# Design review: a nanobody on the strand face of a WYL domain-containing protein

The residue to notice first on this target was an arginine in the middle of the site, charged but flanked by greasy neighbors, and gripped by the nanobody in three ways. The target was a WYL domain-containing protein from Paenibacillus, and the sequence may be one domain of it. Every structure and every binding effect described here was computed; nothing was measured at the bench.

Target sequence: MVANMGRYAGRTVEIVYIDRHDRITQRTVVVLGVGDGEVQAFCLRKREPRRFKLDRILAVSVPGGRRTG

Starting nanobody: QVQLQESGGGLVQAGGSLRLSCAASGGTSSIAVMAWFRQAPGKAREFAAGIAADGGGTDYEDSVKGRFTISRDNAKNTMYLQMNSLKPEDTAVYYCAAYLVSYSGSFYDDSYFEYWGKGTQVTVSS

This is the structural model for those sequences.
């Protein structure tokens, strides 16, 4: 279980998630908020907000290197 | 609360270009995602392009990939959609949308911190 997903609010992250079909997936999402055992995030690939169960999130990473702006 | 104002729509010949703008005002520091949706006559509103406010990426509907480019000026809180090689089927009302971070712990369905502009008409003539 990934601790304190709320610290990623407003950030684009990659999550490793086990879906309802027991498949391990990697998804790029923008975190909107956390509560009630779920993360609400916007999944650009699905083009909509999605809810992810915290106990199904196996890992979180911030995508590598930002170019200086 | 966030207010969104679209501009840049109009009439253009097929093969032409337009640039849409969406200016955001109000509580804009909470914006996590901005997106363009479009609704053609008689069709459901559909996603066209989206951009993460933190610079983490963009995505596009397949029918516009390679022709449309979304960008954002964070200093001005303005999102743009550059539309090139326009086709009559791109005719639609284009809506700006913003999705906000919730710091209050409100974790509801997919519309609770979703804000929309009033739309701008794009008409592409053959």

Residues are numbered sequentially along each chain, not by an antibody scheme. The arginine was target Arg47. Binder Asp59, in the second binding loop (CDR2), formed a salt bridge with it, binder Phe47 lay against it, and the backbone of binder Tyr60 hydrogen-bonded to it. Elsewhere in CDR2, Asp54 held target Arg11 and Thr12. In CDR1, Val33 met target Val30 and Phe42. The long CDR3 supplied Tyr99 against Phe42 and Pro49, Val101 against Ala9, a backbone pairing between Ser102 and Leu32, and Phe107 over Gly33, Val34 and Gly35.

Each mutant below was compared with the parent, meaning the best design so far.

## Asp110Phe

This substitution exchanged a small acid in CDR3 for a large aromatic ring. In the parent, Asp110 only grazed target Gln40. The mutant was predicted to bind about as well as the parent, which was kept. Phe110 did reach further, lying against Gln40 and Pro49, but the added contact was probably too peripheral to matter.

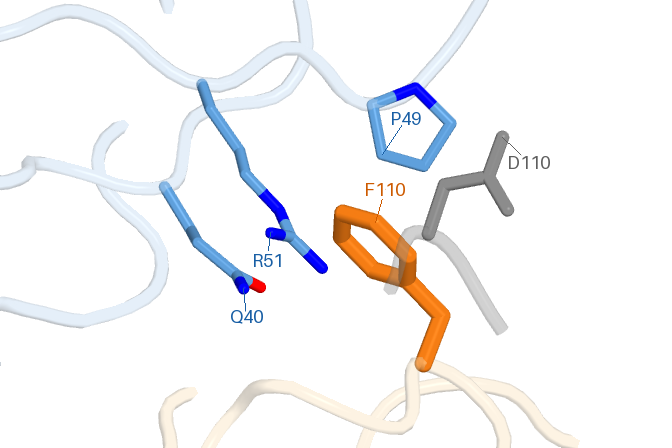
Asp110Phe in close-up, with the old side chain gray, the new one orange, and target Gln40, Pro49 and Arg51 blue. Here and below, any dashes link polar atoms that lie close in one sampled model; the text follows the consensus of the predictions, so the two can differ.

## Asp110Glu

The same position next received glutamate, which kept the negative charge and lengthened the side chain. The starting point was again a loose brush with Gln40. Predicted binding was essentially unchanged, and the parent stayed in place. Glu110 met Gln40 as lightly as Asp110 had, so the longer acid presumably found nothing new to hold.

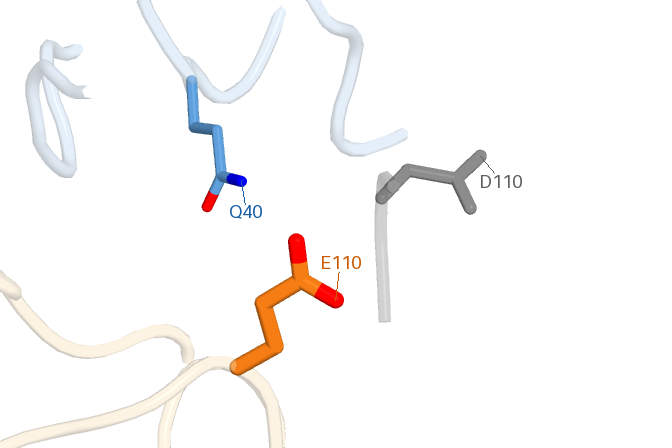
Asp110Glu near target Gln40, with the old binder laid onto the new pose.

## Gly55Asp

Gly55 sat in CDR2, beside the important Asp54, without a steady target contact of its own. The substitution put an acid there. No real change in binding was predicted, and the parent was retained. Asp55 came only loosely near target Arg66. Opposite charges should attract, but this approach was likely too slight to add much.

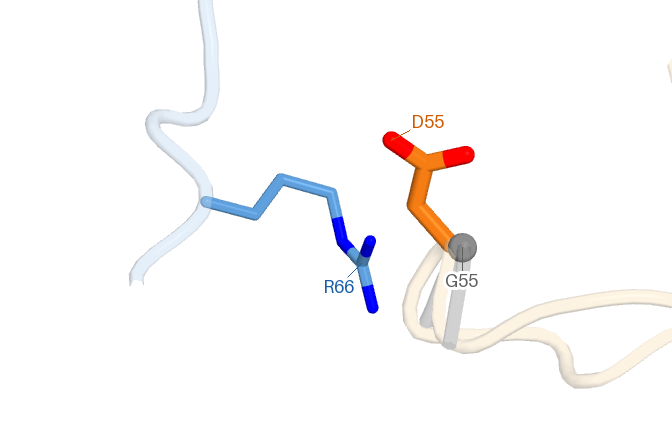
Gly55Asp in CDR2, shown with target Arg66.

## Ser102Asn

Ser102, in CDR3, was joined to target Leu32 backbone to backbone. Asparagine kept the position polar but made the side chain larger. This mutant was predicted to improve binding, and it became the new parent. The pairing with Leu32 remained, and Phe107 additionally came to rest on target Arg51. No new contact from the Asn102 side chain itself appeared, so the contacts left the cause of the gain open.

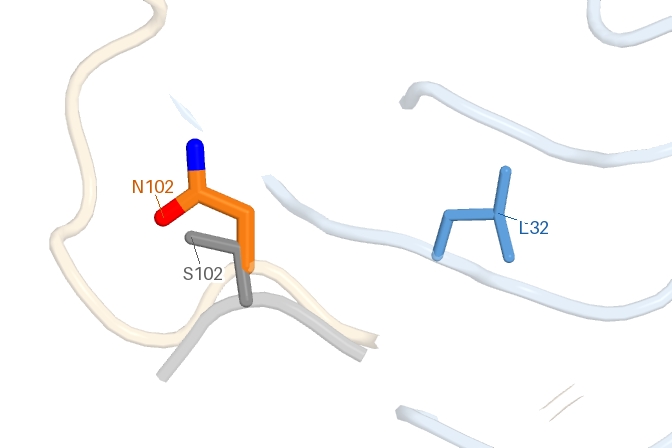
Ser102Asn beside target Leu32.

## Ser111Arg

Further along CDR3, Ser111 had no steady contact with the target. The substitution replaced it with a long, positively charged side chain. Binding was again predicted to improve, and Ser111Arg was carried forward together with Ser102Asn. Arg111 did not touch the target either. The changes lay nearby: the Tyr108 backbone now hydrogen-bonded to Gln40, and Phe113 lay against Phe42, while Phe107 lost Gly33. The benefit may have come through these neighbors, though that is only an inference.

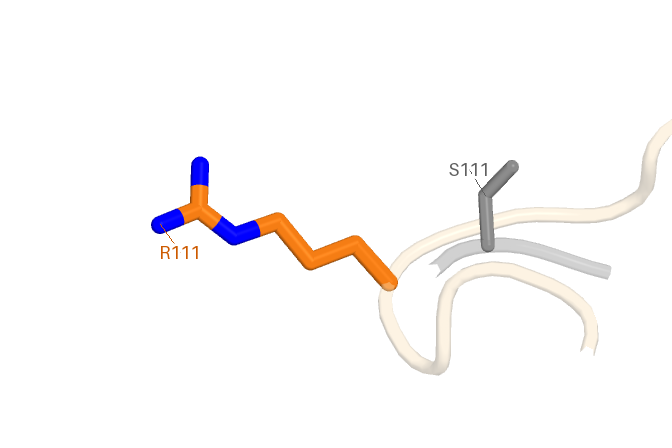
Ser111Arg in CDR3, with the old binder laid onto the new pose and no target residue close enough to be drawn.

## Ala52Phe

Ala52 was a small CDR2 residue lying lightly near target Thr12, Val30 and Leu44. Phenylalanine brought a much bulkier side chain to the same spot. The mutant was predicted to impair binding severely, and the parent stood. The model could not place it reliably on the target, so its new contacts cannot be read. The likeliest reason is size: a large ring may not have fitted where alanine had.

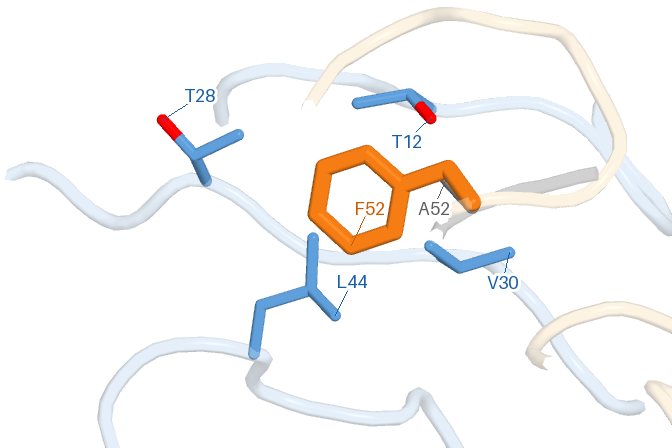
Ala52Phe laid onto the earlier design's pose, near target Thr12, Thr28, Val30 and Leu44.

## Asp59Leu

Here the substitution fell on the partner of the central arginine. Asp59 lay against Leu44 and formed the salt bridge with Arg47; leucine kept a similar bulk but carried no charge. A large loss of binding was predicted, and the substitution was dropped. Leu59 touched Leu44 and Arg45, and Phe107 gained Gly33 and a backbone hydrogen bond to Arg51. Against that, the salt bridge vanished, as did the backbone bonds from Tyr60 to Arg47 and from Tyr108 to Gln40, and Asp54 lost its contact surface on Thr12. Losing the charge pair with Arg47 probably weighed most.

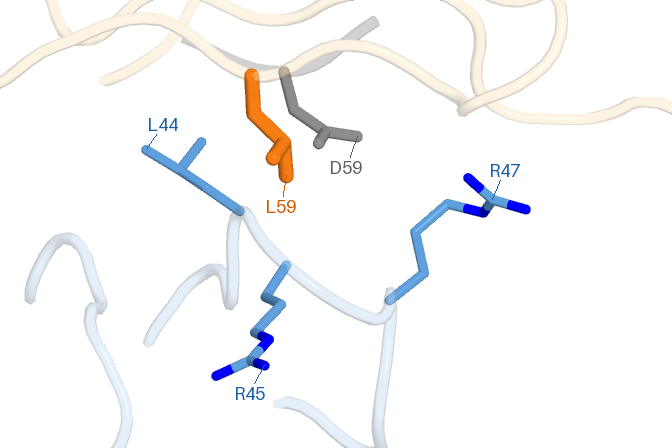
Asp59Leu, with target Leu44, Arg45 and Arg47.

## Val101Gly

Val101 placed a small nonpolar side chain against target Ala9 from CDR3. Glycine removed that side chain altogether. Predicted binding fell sharply, and the parent was kept. No dependable pose emerged for the mutant. The lost nonpolar contact with Ala9 offers a plausible, though partial, explanation.

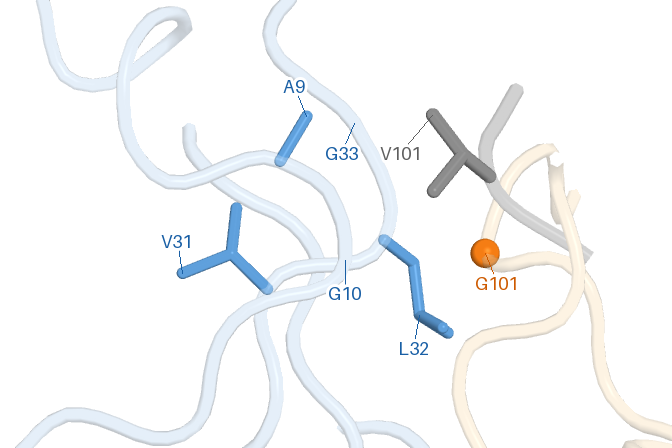
Val101Gly laid onto the earlier design's pose, around target Ala9, Gly10, Val31, Leu32 and Gly33.

## Gly56Arg

In CDR2, Gly56 just met target Thr12. Arginine introduced both length and positive charge. The mutant was predicted to bind far less well, so the parent was unchanged. Arg56 did make fuller contact with Thr12, but it also stood close to target Arg11. Repulsion between two positive charges is the likely penalty.

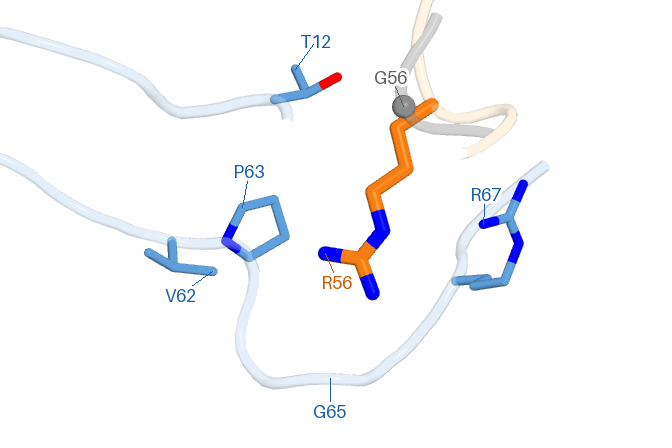
Gly56Arg, with target Thr12, Val62, Pro63, Gly65 and Arg67.

## Glu114Gln

Glu114 lay late in CDR3 and had no steady target contact. Glutamine kept nearly the same size while removing the negative charge. An improvement in binding was predicted, and this mutant became the parent, now carrying Ser102Asn, Ser111Arg and Glu114Gln. Gln114 made no target contact. Phe107 recovered Gly33, whereas the Tyr108 backbone bond to Gln40 was lost. That mixed exchange does not clearly explain the gain.

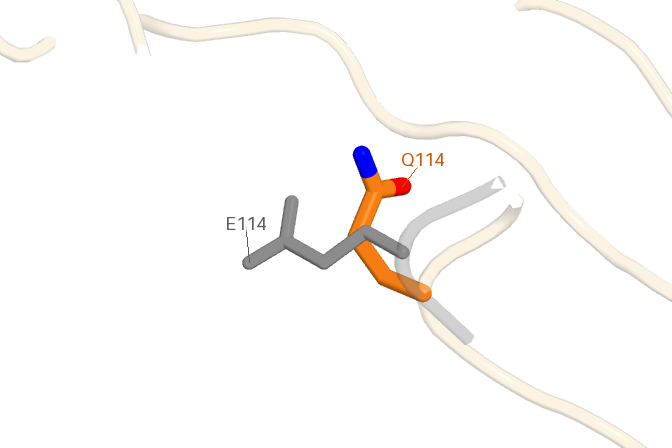
Glu114Gln in CDR3, with no target residue close enough to be drawn.

## Asp59Tyr

The partner of Arg47 was changed again, this time to a large aromatic residue with a polar tip. Asp59 still held its salt bridge to Arg47 and its contact with Leu44. The substitution was predicted to impair binding, and it was not kept. Tyr59 lay against Leu44, Arg45 and Arg47, and Asp110 gained a salt bridge with Arg51, but the Tyr60 backbone bond to Arg47 disappeared. As with leucine, more surface contact apparently did not replace the lost negative charge.

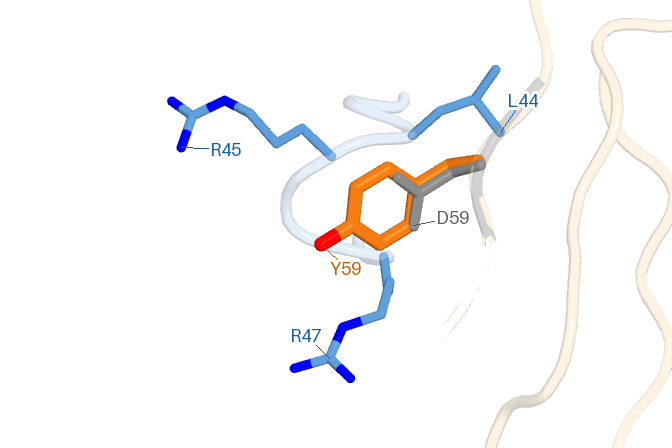
Asp59Tyr, with target Leu44, Arg45 and Arg47.

## Tyr99Arg

Tyr99 was an aromatic CDR3 residue lying against target Leu32, Phe42 and Pro49. Arginine was long enough to reach but charged and not aromatic. Weaker binding was predicted, and the parent remained. The whole pose shifted, leaving Arg99 with only faint contacts to Ala9, Leu32 and Gly33. Loss of the aromatic surface against these nonpolar residues is the probable cause, although the changed pose blurs the comparison.

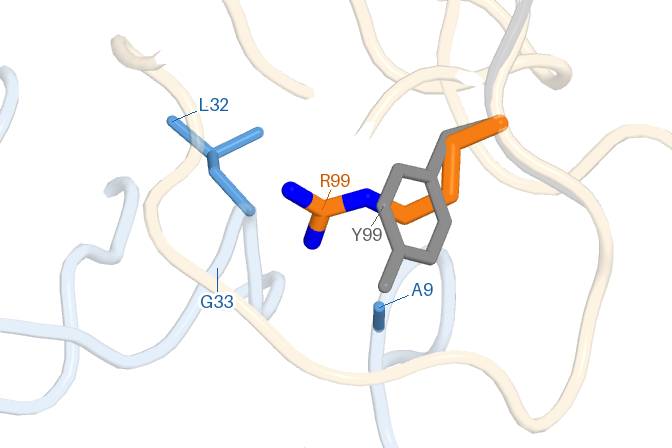
Tyr99Arg near target Ala9, Leu32 and Gly33, with the old binder laid onto the new pose.

## Phe107Asp

By this stage Phe107 covered a broad patch of the target: Gly33, Val34, Gly35, Glu38, Val39, Gln40 and Arg51. Aspartate was small and charged in its place. The mutant was predicted to impair binding, and the parent was retained. Asp107 kept no steady target contact, which suggests that it was too short and too polar to cover the patch.

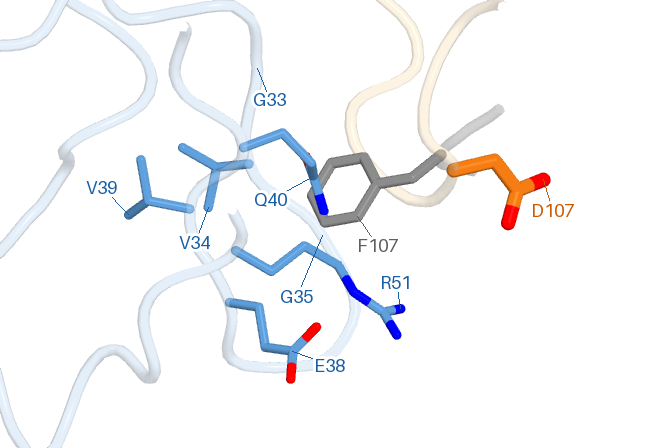
Phe107Asp at the patch formed by target Gly33, Val34, Gly35, Glu38, Val39, Gln40 and Arg51.

## Phe107Met

Methionine offered the same position a nonpolar side chain without a ring, against the same broad patch. Binding was predicted to stay about level, so the parent was not replaced. Met107 held on to Val34, Gly35, Gln40 and Arg51, and the Tyr108 backbone bond to Gln40 returned. A sizeable nonpolar side chain seemed to be enough here, aromatic or not.

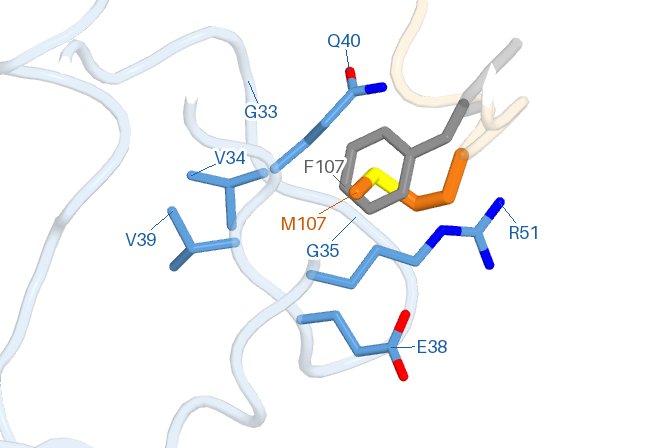
Phe107Met over target Gly33, Val34, Gly35, Glu38, Val39, Gln40 and Arg51.

## Tyr99His

Histidine kept a ring at position 99, but a smaller and more polar one. The parent's Tyr99 contacts were Leu32, Phe42 and Pro49. A severe loss of binding was predicted, and the substitution was rejected. His99 still met Leu32 and Phe42 but no longer Pro49. Its smaller ring probably covered too little nonpolar surface.

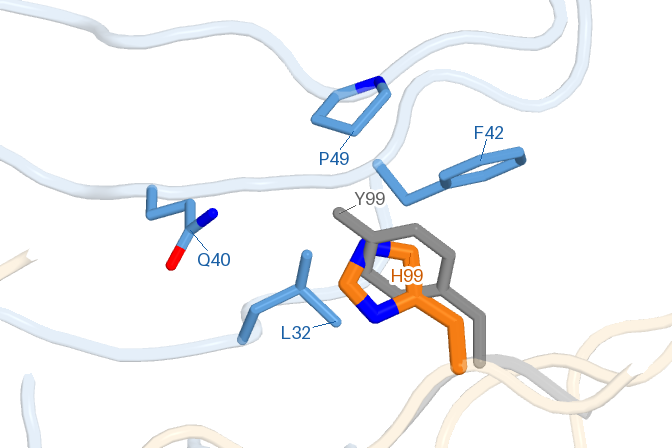
Tyr99His, with target Leu32, Gln40, Phe42 and Pro49.

## Asp54Val

Asp54 lay against Arg11 and Thr12, and its side chain hydrogen-bonded to Thr12, including to that residue's backbone. Valine was uncharged and could not form such bonds. The mutant was predicted to bind much more poorly, and the parent was kept. Its placement on the target was too uncertain to read contacts from. Losing the hydrogen bonds is the simplest explanation.

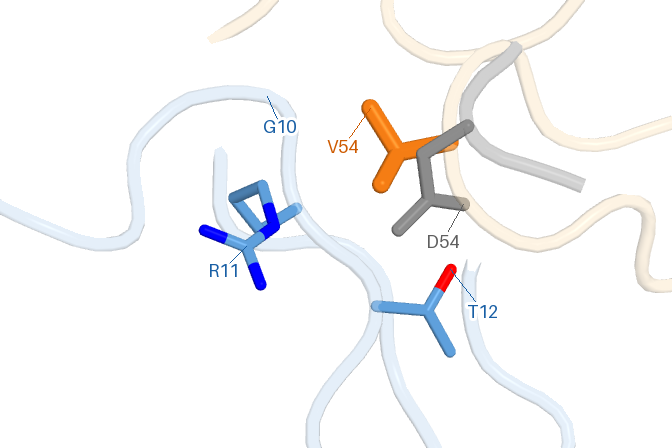
Asp54Val laid onto the earlier design's pose, near target Gly10, Arg11 and Thr12.

## The resulting design

The best design carried Ser102Asn, Ser111Arg and Glu114Gln, and was predicted to bind far better than the starting nanobody. Its modelled interface was confident. It kept the Arg47 and Thr12 anchors, widened the reach of Phe107, and added Phe113 against Phe42.

Final nanobody: QVQLQESGGGLVQAGGSLRLSCAASGGTSSIAVMAWFRQAPGKAREFAAGIAADGGGTDYEDSVKGRFTISRDNAKNTMYLQMNSLKPEDTAVYYCAAYLVNYSGSFYDDRYFQYWGKGTQVTVSS

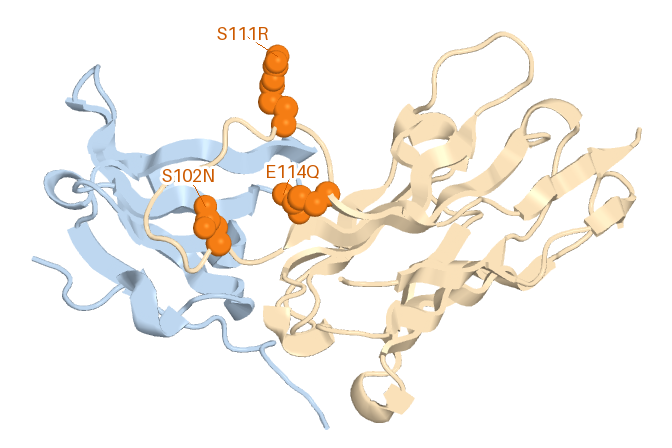
The whole final complex, with the target pale blue, the binder pale orange, and the side chains that differ from the start as orange spheres.

## What this target wants from a binder

The predictions favored an acid at binder position 59 to pair with Arg47; neither leucine nor tyrosine made up for it. They also favored aspartate at 54 to hold Thr12, where valine failed. Position 99 called for tyrosine's broad aromatic surface against Leu32, Phe42 and Pro49. Position 107 needed a large nonpolar side chain, either phenylalanine or methionine, and not an acid. Valine at 101 was preferred to glycine.

In CDR2, the predictions advised against a bulky ring at 52 and a positive charge at 56, near Arg11. Positions 55 and 110 tolerated the changes tried and offered little gain. The improvements at 102, 111 and 114 came without new side-chain contacts to the target at those positions, so they were worth keeping, but their mechanism remained unsettled.